Designing a small binder for arsenate reductase

How does a small protein hold on to a surface that is both charged and greasy? This site on a Flavobacteriaceae arsenate reductase mixed glutamates and lysine with aromatic and aliphatic side chains, spread over helices and loops. The binder, 94 residues long, met it mostly with beta strands. All structures and binding outcomes here came from computation, not from experiment.

The target sequence: MIVIYHNPDSKNSNSCLEILETSKHDTQKIKYQDKPLDAIKLQKIINILKISPLEIIRTNEPLWKEKFEHLIKSGVEFTDQEYIEIMIEHQELIERPIVINGQKAVIGKQSKKIFEISS

The starting binder: SVDLEKMPVKGKVEAKRPNAVKISAEVEAPEGASLEVHRLTAIPVDDPSKKASDNQGGLKVKAGKTRRILADFRKKDIDADEVDVVVEYRPLDN

Computed backbone of the complex, before any changes:
Amino acid sequence: MIVIYHNPDSKNSNSCLEILETSKHDTQKIKYQDKPLDAIKLQKIINILKISPLEIIRTNEPLWKEKFEHLIKSGVEFTDQEYIEIMIEHQELIERPIVINGQKAVIGKQSKKIFEISS
Amino acid sequence: SVDLEKMPVKGKVEAKRPNAVKISAEVEAPEGASLEVHRLTAIPVDDPSKKASDNQGGLKVKAGKTRRILADFRKKDIDADEVDVVVEYRPLDN
């Protein structure tokens, strides 16, 4: 079963949903706004993707720029756990879509490669 | 017009790092309305003129619930052991 974490306001996320629906795979669709990710689930996703938590953050969001970017530029160092907490608090900062199939995952613009993780 | 309302809340200095201060505050929503929190202003008790604000992004506190919210500040903006906090919010739904 394929799980997709999506944002209905994103064209990339909606394009990914259309691809999955035409593929006839069993798919669970999760809107961030309806079912926010918790820290355990987000950590599991990061582990599957094999990336640092900072890499999953949408750093072009106005909230990131207004609340966090200037702190980082001034030399504040957040830990990996703190980045996870930031994303849990501000779900819009989590890169979307996230598509998971067992131990394989794709994220963001790379989600167009979902056929690489489907069987 | 949609103007933000202000609420004084109890603030806490959670941590001091070499160049940053983490502030927390607990925001309680009334039973009849959820709150959309947009800004946190930290006001140093010993020098209120050195206050600073943090964007909260419209963070929701569900009706009848209390939510702990966080703000990090550069030490050049807030360097205090004790702060008062004012949040700016918009009530949702009646």
């Amino acid at each position: 079963m394929i799980v997709i974490y999506h944002n209905p306001d994103s064209k990339n996320s909606n394009s990914c949903l259309e691809i999955l629906e035409t593929s006839k795979h069993d798919t669970q669709k999760i809107k961030y706004q309806d079912k926010p990710l918790d820290a355990i689930k987000l950590q599991k996703i990061i582990n599957i993707l094999k990336i640092s938590p900072l890499e999953i953050i949408r750093t072009n969001e106005p909230l990131w720029k207004e609340k966090f970017e200037h702190l980082i530029k001034s030399g504040v160092e957040f830990t990996d756990q703190e980045y996870i907490e930031i994303m849990i608090e501000h779900q819009e900062l989590i890169e979307r879509p996230i598509v998971i199939n067992g131990q394989k995952a794709v994220i963001g613009k790379q989600s167009k490669k979902i056929f690489e993780i489907s069987s | 017009s949609v103007d933000l309302e202000k609420m004084p809340v109890k603030g806490k200095v959670e941590a001091k790092r070499p160049n940053a201060v983490k502030i927390s505050a607990e925001v309680e929503a009334p039973e009849g309305a959820s709150l959309e929190v947009h800004r946190l202003t930290a006001i140093p008790v010993d020098d209120p003129s050195k206050k600073a604000s943090d964007n909260q992004g419209g963070l929701k506190v569900k009706a009848g619930k209390t939510r702990r919210i966080l703000a990090d500040f550069r030490k050049k903006d807030i360097d205090a052991d004790e702060v008062d906090v004012v949040v700016e919010y918009r009530p949702l739904d009646n």

At the outset, binder Arg17 and Lys22 formed salt bridges with target Glu82, while binder Asp54, Asn55 and Leu70 gathered around target Lys67. Each candidate was made from, and compared with, the best design so far, called the working design.

The first candidate combined R17N and Q56R, and it scored far below the start. Arg17, on the binder's second strand, had paired with target Glu82 and lain against target Phe78, whereas the loop residue Gln56 only grazed the site. No reliable bound structure emerged. Losing the salt bridge may have mattered, but either substitution could have been responsible.

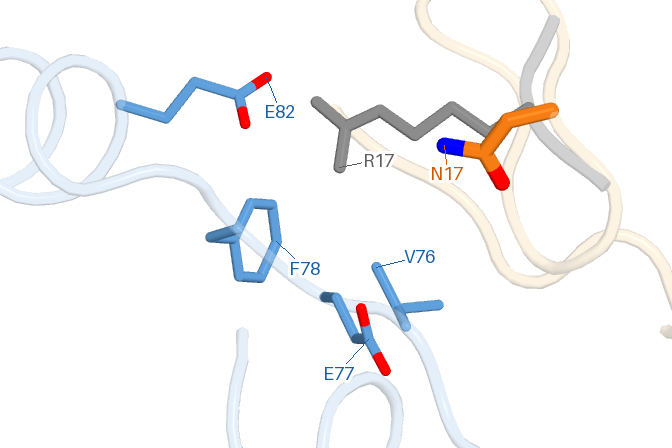
R17N, overlaid on the earlier pose near target Phe78 and Glu82, with the old side chain gray, the new one orange and target residues blue. These views use one predicted model apiece and draw its polar contacts as dashes; some don't hold up in repeat predictions, and the text doesn't count them.

With D72P, predicted affinity fell sharply. Asp72, on the binder's seventh strand, had rested against target Phe78, and the variant could not be placed with confidence. Proline lacks a backbone NH and probably distorted the strand.

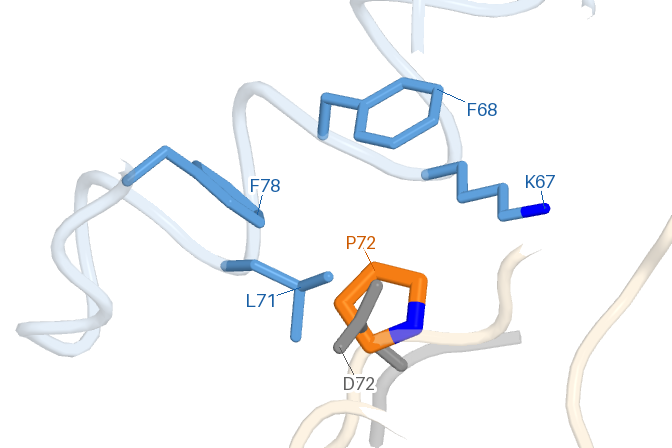
D72P beside target Lys67, Phe68, Leu71 and Phe78.

A20L, on the third strand, was predicted to bind better and became the working design. Like alanine, leucine touched target Val76, and its larger side chain plausibly covered that hydrophobic spot more fully. The improvement came even though binder Asp72 lost its packing against target Phe78.

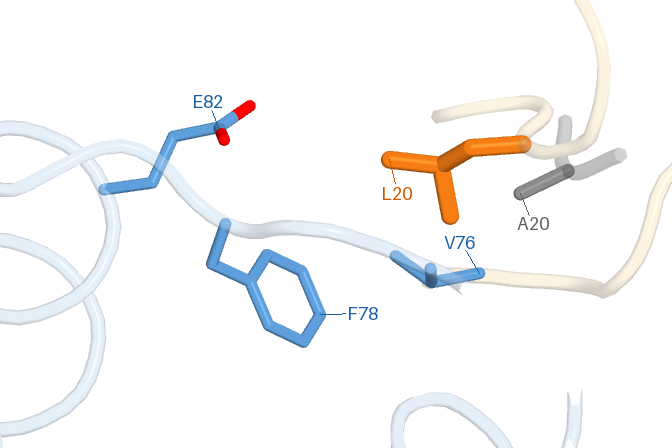
A20L near target Val76, Phe78 and Glu82.

N55E sent computed binding far down. Asn55, on the fifth strand, had hydrogen bonded to target Glu66 and made a backbone hydrogen bond with target Lys67. Glutamate kept neither, and a new salt bridge from binder Asp72 to that lysine did not compensate. Repulsion from Glu66 was a likely cause.

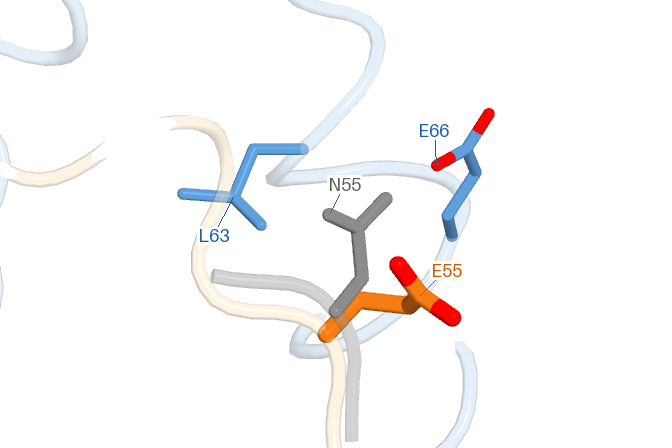
N55E with target Leu63 and Glu66.

I69S left predicted affinity about the same and was not kept. On the seventh strand, isoleucine had only brushed target Glu89, and serine found no lasting partner, so little was apparently at stake in this setting.

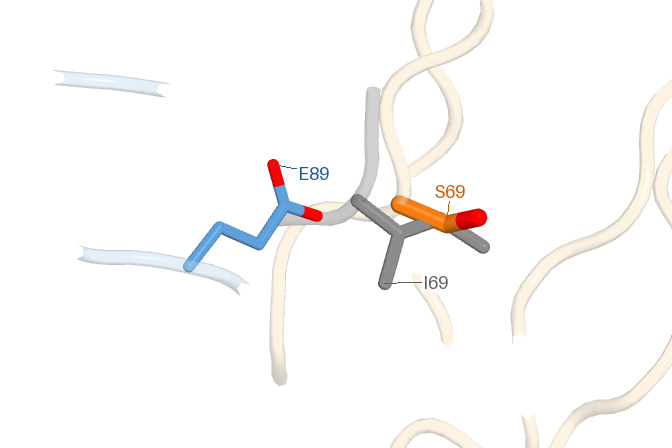
I69S next to target Glu89.

Further along that strand, L70V with A71V scored below the working design. The backbone hydrogen bond at binder position 70 moved from target Lys67 to Glu89, and Val71 lost alanine's faint contact with the lysine. Binder Arg67 also lost its salt bridge to target Glu89. Together, the valines may have shifted how the strand sat.

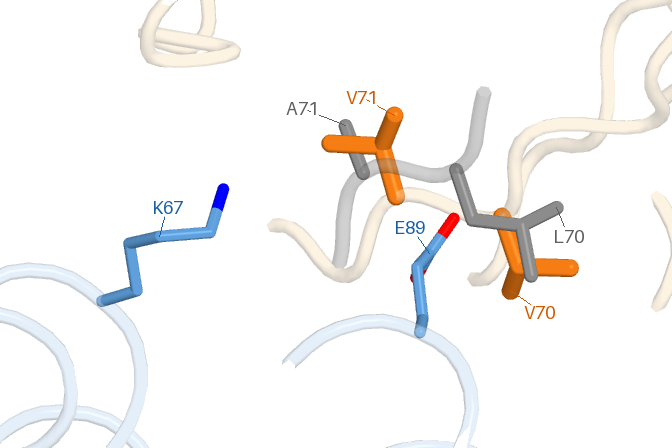
L70V and A71V near target Lys67 and Glu89.

For R17E, L20G and F73E together, predicted affinity was much lower, and the complex had no dependable arrangement. The first put an acid where arginine had paired with target Glu82, the second removed the side chain covering target Val76, and the third charged a seventh-strand position at the edge of target Leu71. Any of them could have hurt.

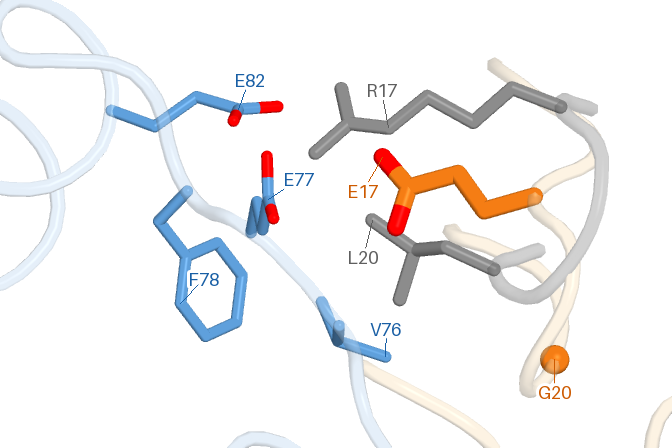
R17E and L20G, overlaid on the earlier pose by target Val76, Glu77, Phe78 and Glu82.

The candidate carrying N19L, K22R and F73R was predicted to bind far worse. In a binder loop, Leu19 still touched target Val76 but gave up asparagine's hydrogen bond to the backbone of target Gly75. On the third strand, Arg22 formed its salt bridge with target Glu85 instead of Glu82, while Arg73 stayed peripheral. The lost polar contacts may have contributed, though no single substitution could be blamed.

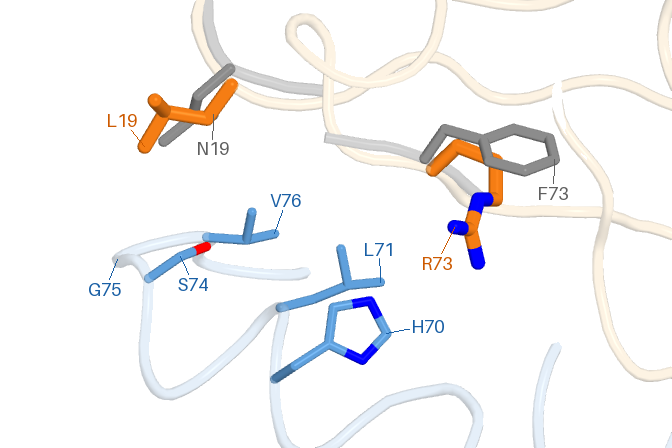
N19L and F73R with target His70, Leu71, Ser74, Gly75 and Val76.

Computed binding dropped steeply with A71P. Alanine had scarcely reached target Lys67, yet the variant had no trustworthy bound structure. As at position 72, proline probably disrupted the seventh strand, whose backbone helped hold the target.

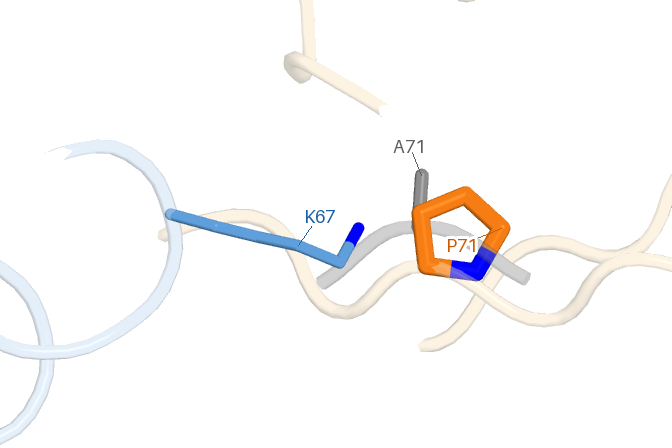
A71P, overlaid on the earlier pose beside target Lys67.

E31K, L59S and D72F together increased predicted affinity, and all were carried forward. Where aspartate had only skimmed the surface, Phe72 settled against target Phe68, Phe78 and Ile86, a natural setting for an aromatic ring. On the sixth strand, Ser59 traded leucine's packing against target Glu89 and His90 for a hydrogen bond to the histidine. Binder loop position 31 had no persistent contact before or after. The ring looked the likeliest contributor, though this candidate alone could not show it.

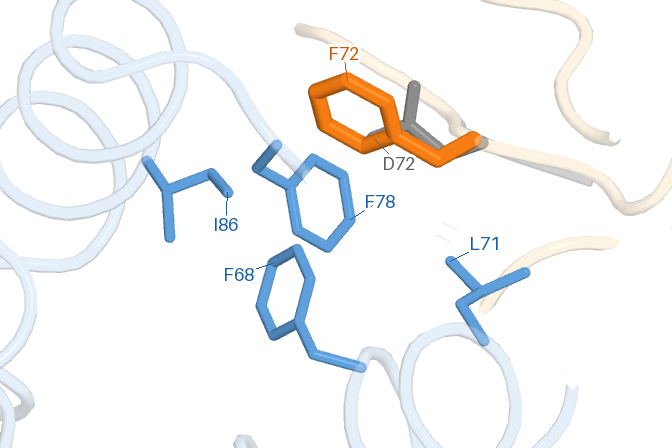
D72F among target Phe68, Leu71, Phe78 and Ile86.

F72Q, made on its own, scored below the new working design. Glutamine hydrogen bonded to target Lys67 and still touched target Phe68, but it lost Phe78 and Ile86. This suggested that covering the hydrophobic patch was worth more than an added polar bond.

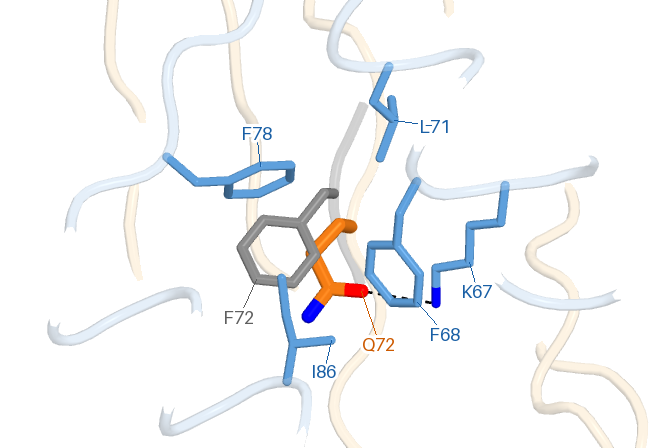
F72Q with target Lys67, Phe68, Leu71, Phe78 and Ile86.

I69S returned alongside P91L, and computed binding went up, making this the working design. Binder Ile69 had by now been lying against target Glu89, and serine replaced that contact with a hydrogen bond. Binder Gln56 also gained hydrogen bonds to target Lys67 and Glu89. Position 91, on the eighth strand, had no stable target contact with either residue. Serine may have suited its changed surroundings, but an indirect effect of Leu91 could not be excluded.

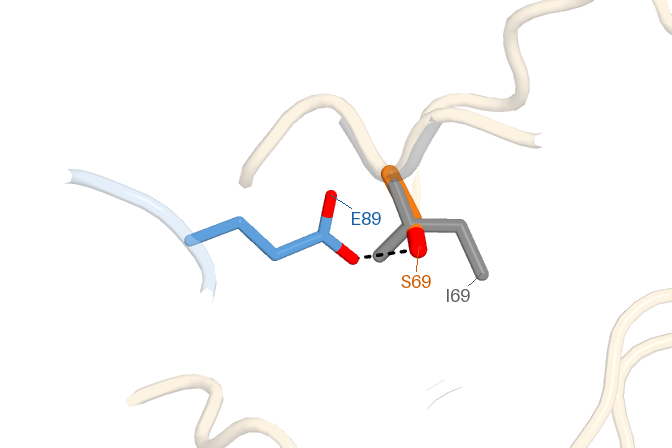
I69S and target Glu89.

Predicted affinity decreased greatly with Q56V and S59V. Valine has no polar side-chain group, so Gln56's hydrogen bonds to target Lys67 and Glu89 vanished, as did Ser59's to Glu89. Binder Asn55 also lost its bond to target Glu66. The pair seemed to have unravelled a polar network.

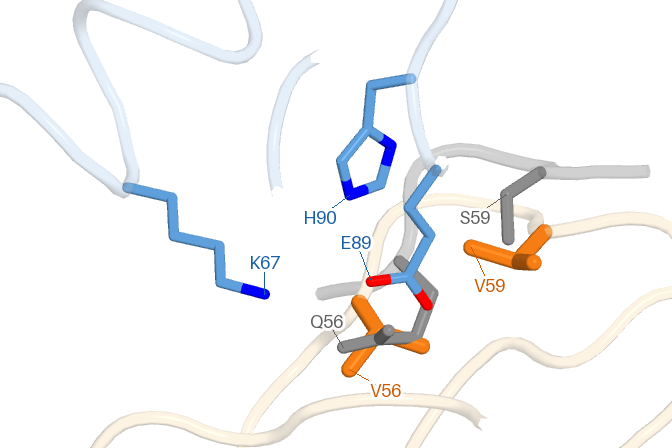
Q56V and S59V near target Lys67, Glu89 and His90.

R17D with S59I was predicted to bind much worse. Asp17 lost arginine's salt bridge to target Glu82, and binder Lys22 lost its own as well, consistent with one acid repelling another. Ile59 still lay against target Glu89 but could not hydrogen bond to it. Their separate costs remained unknown.

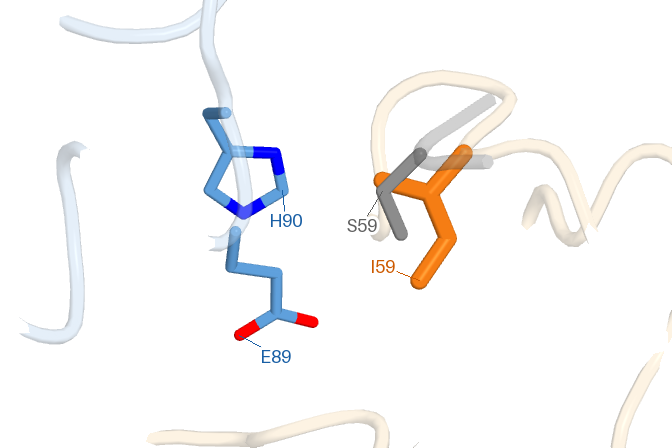
S59I beside target Glu89 and His90.

Combining D54E, R68K and F72H gave lower predicted affinity. Glu54, on the fifth strand, preserved the salt bridge to target Lys67. On the seventh, Lys68 lost arginine's bridge to target Glu85, and His72 reached target Phe68 and Phe78 but not Ile86. Either loss could have explained the decline.

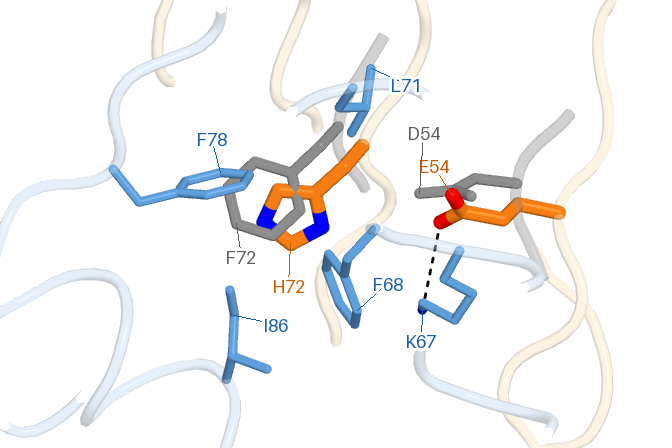
F72H and D54E with target Lys67, Phe68, Leu71, Phe78 and Ile86.

L20R, Q56N and R67A together scored below the working design. Arg20 gained a salt bridge to target Glu82 but left target Phe78. The shorter Asn56 held target Glu89 without bonding to Lys67, and Ala67, on the seventh strand, gave up arginine's bridge to Glu89. The new charge pair apparently could not offset these losses.

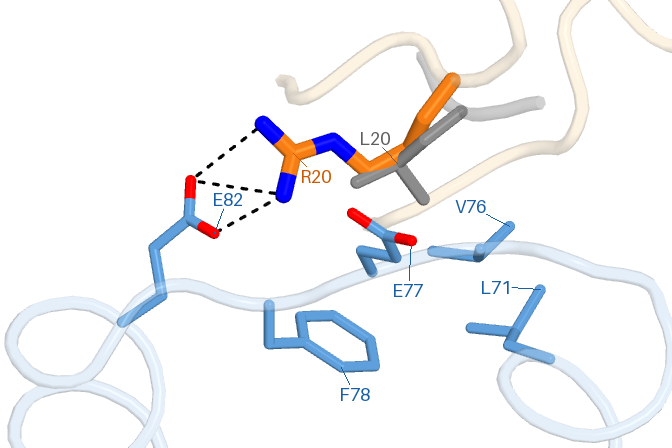
L20R near target Leu71, Val76, Glu77, Phe78 and Glu82.

The best design overall therefore carried A20L, E31K, L59S, I69S, D72F and P91L. It was predicted to bind far better than the start, with a confidently modelled interface.

Its sequence: SVDLEKMPVKGKVEAKRPNLVKISAEVEAPKGASLEVHRLTAIPVDDPSKKASDNQGGSKVKAGKTRRSLAFFRKKDIDADEVDVVVEYRLLDN

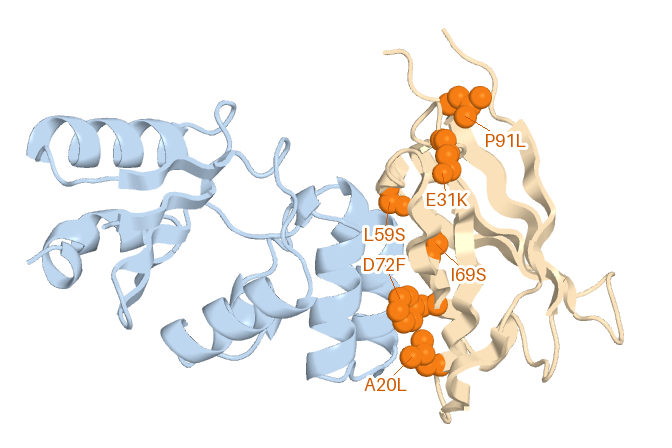
The final complex, with the target pale blue, the binder pale orange and side chains that differ from the start as orange spheres.

The predictions favored hydrophobic cover in one region of this target and matched polar groups around it. The clearest single-substitution evidence supported binder Leu20 over target Val76, Phe72 against target Phe68, Phe78 and Ile86, and a neutral Asn55 beside target Glu66.

Less directly, they favored positive side chains facing the target's acids: Arg17 and Lys22 at Glu82, Arg68 at Glu85, and Arg67 at Glu89. Hydrogen-bonding side chains at binder positions 56, 59 and 69 surrounded target Glu89, while binder Asp54 and the backbone at 55 and 70 held target Lys67. The changes to avoid, by these predictions, were acids at binder positions 17 and 55, nonpolar replacements for Gln56 and Ser59, polar replacements for Phe72, and proline at 71 or 72.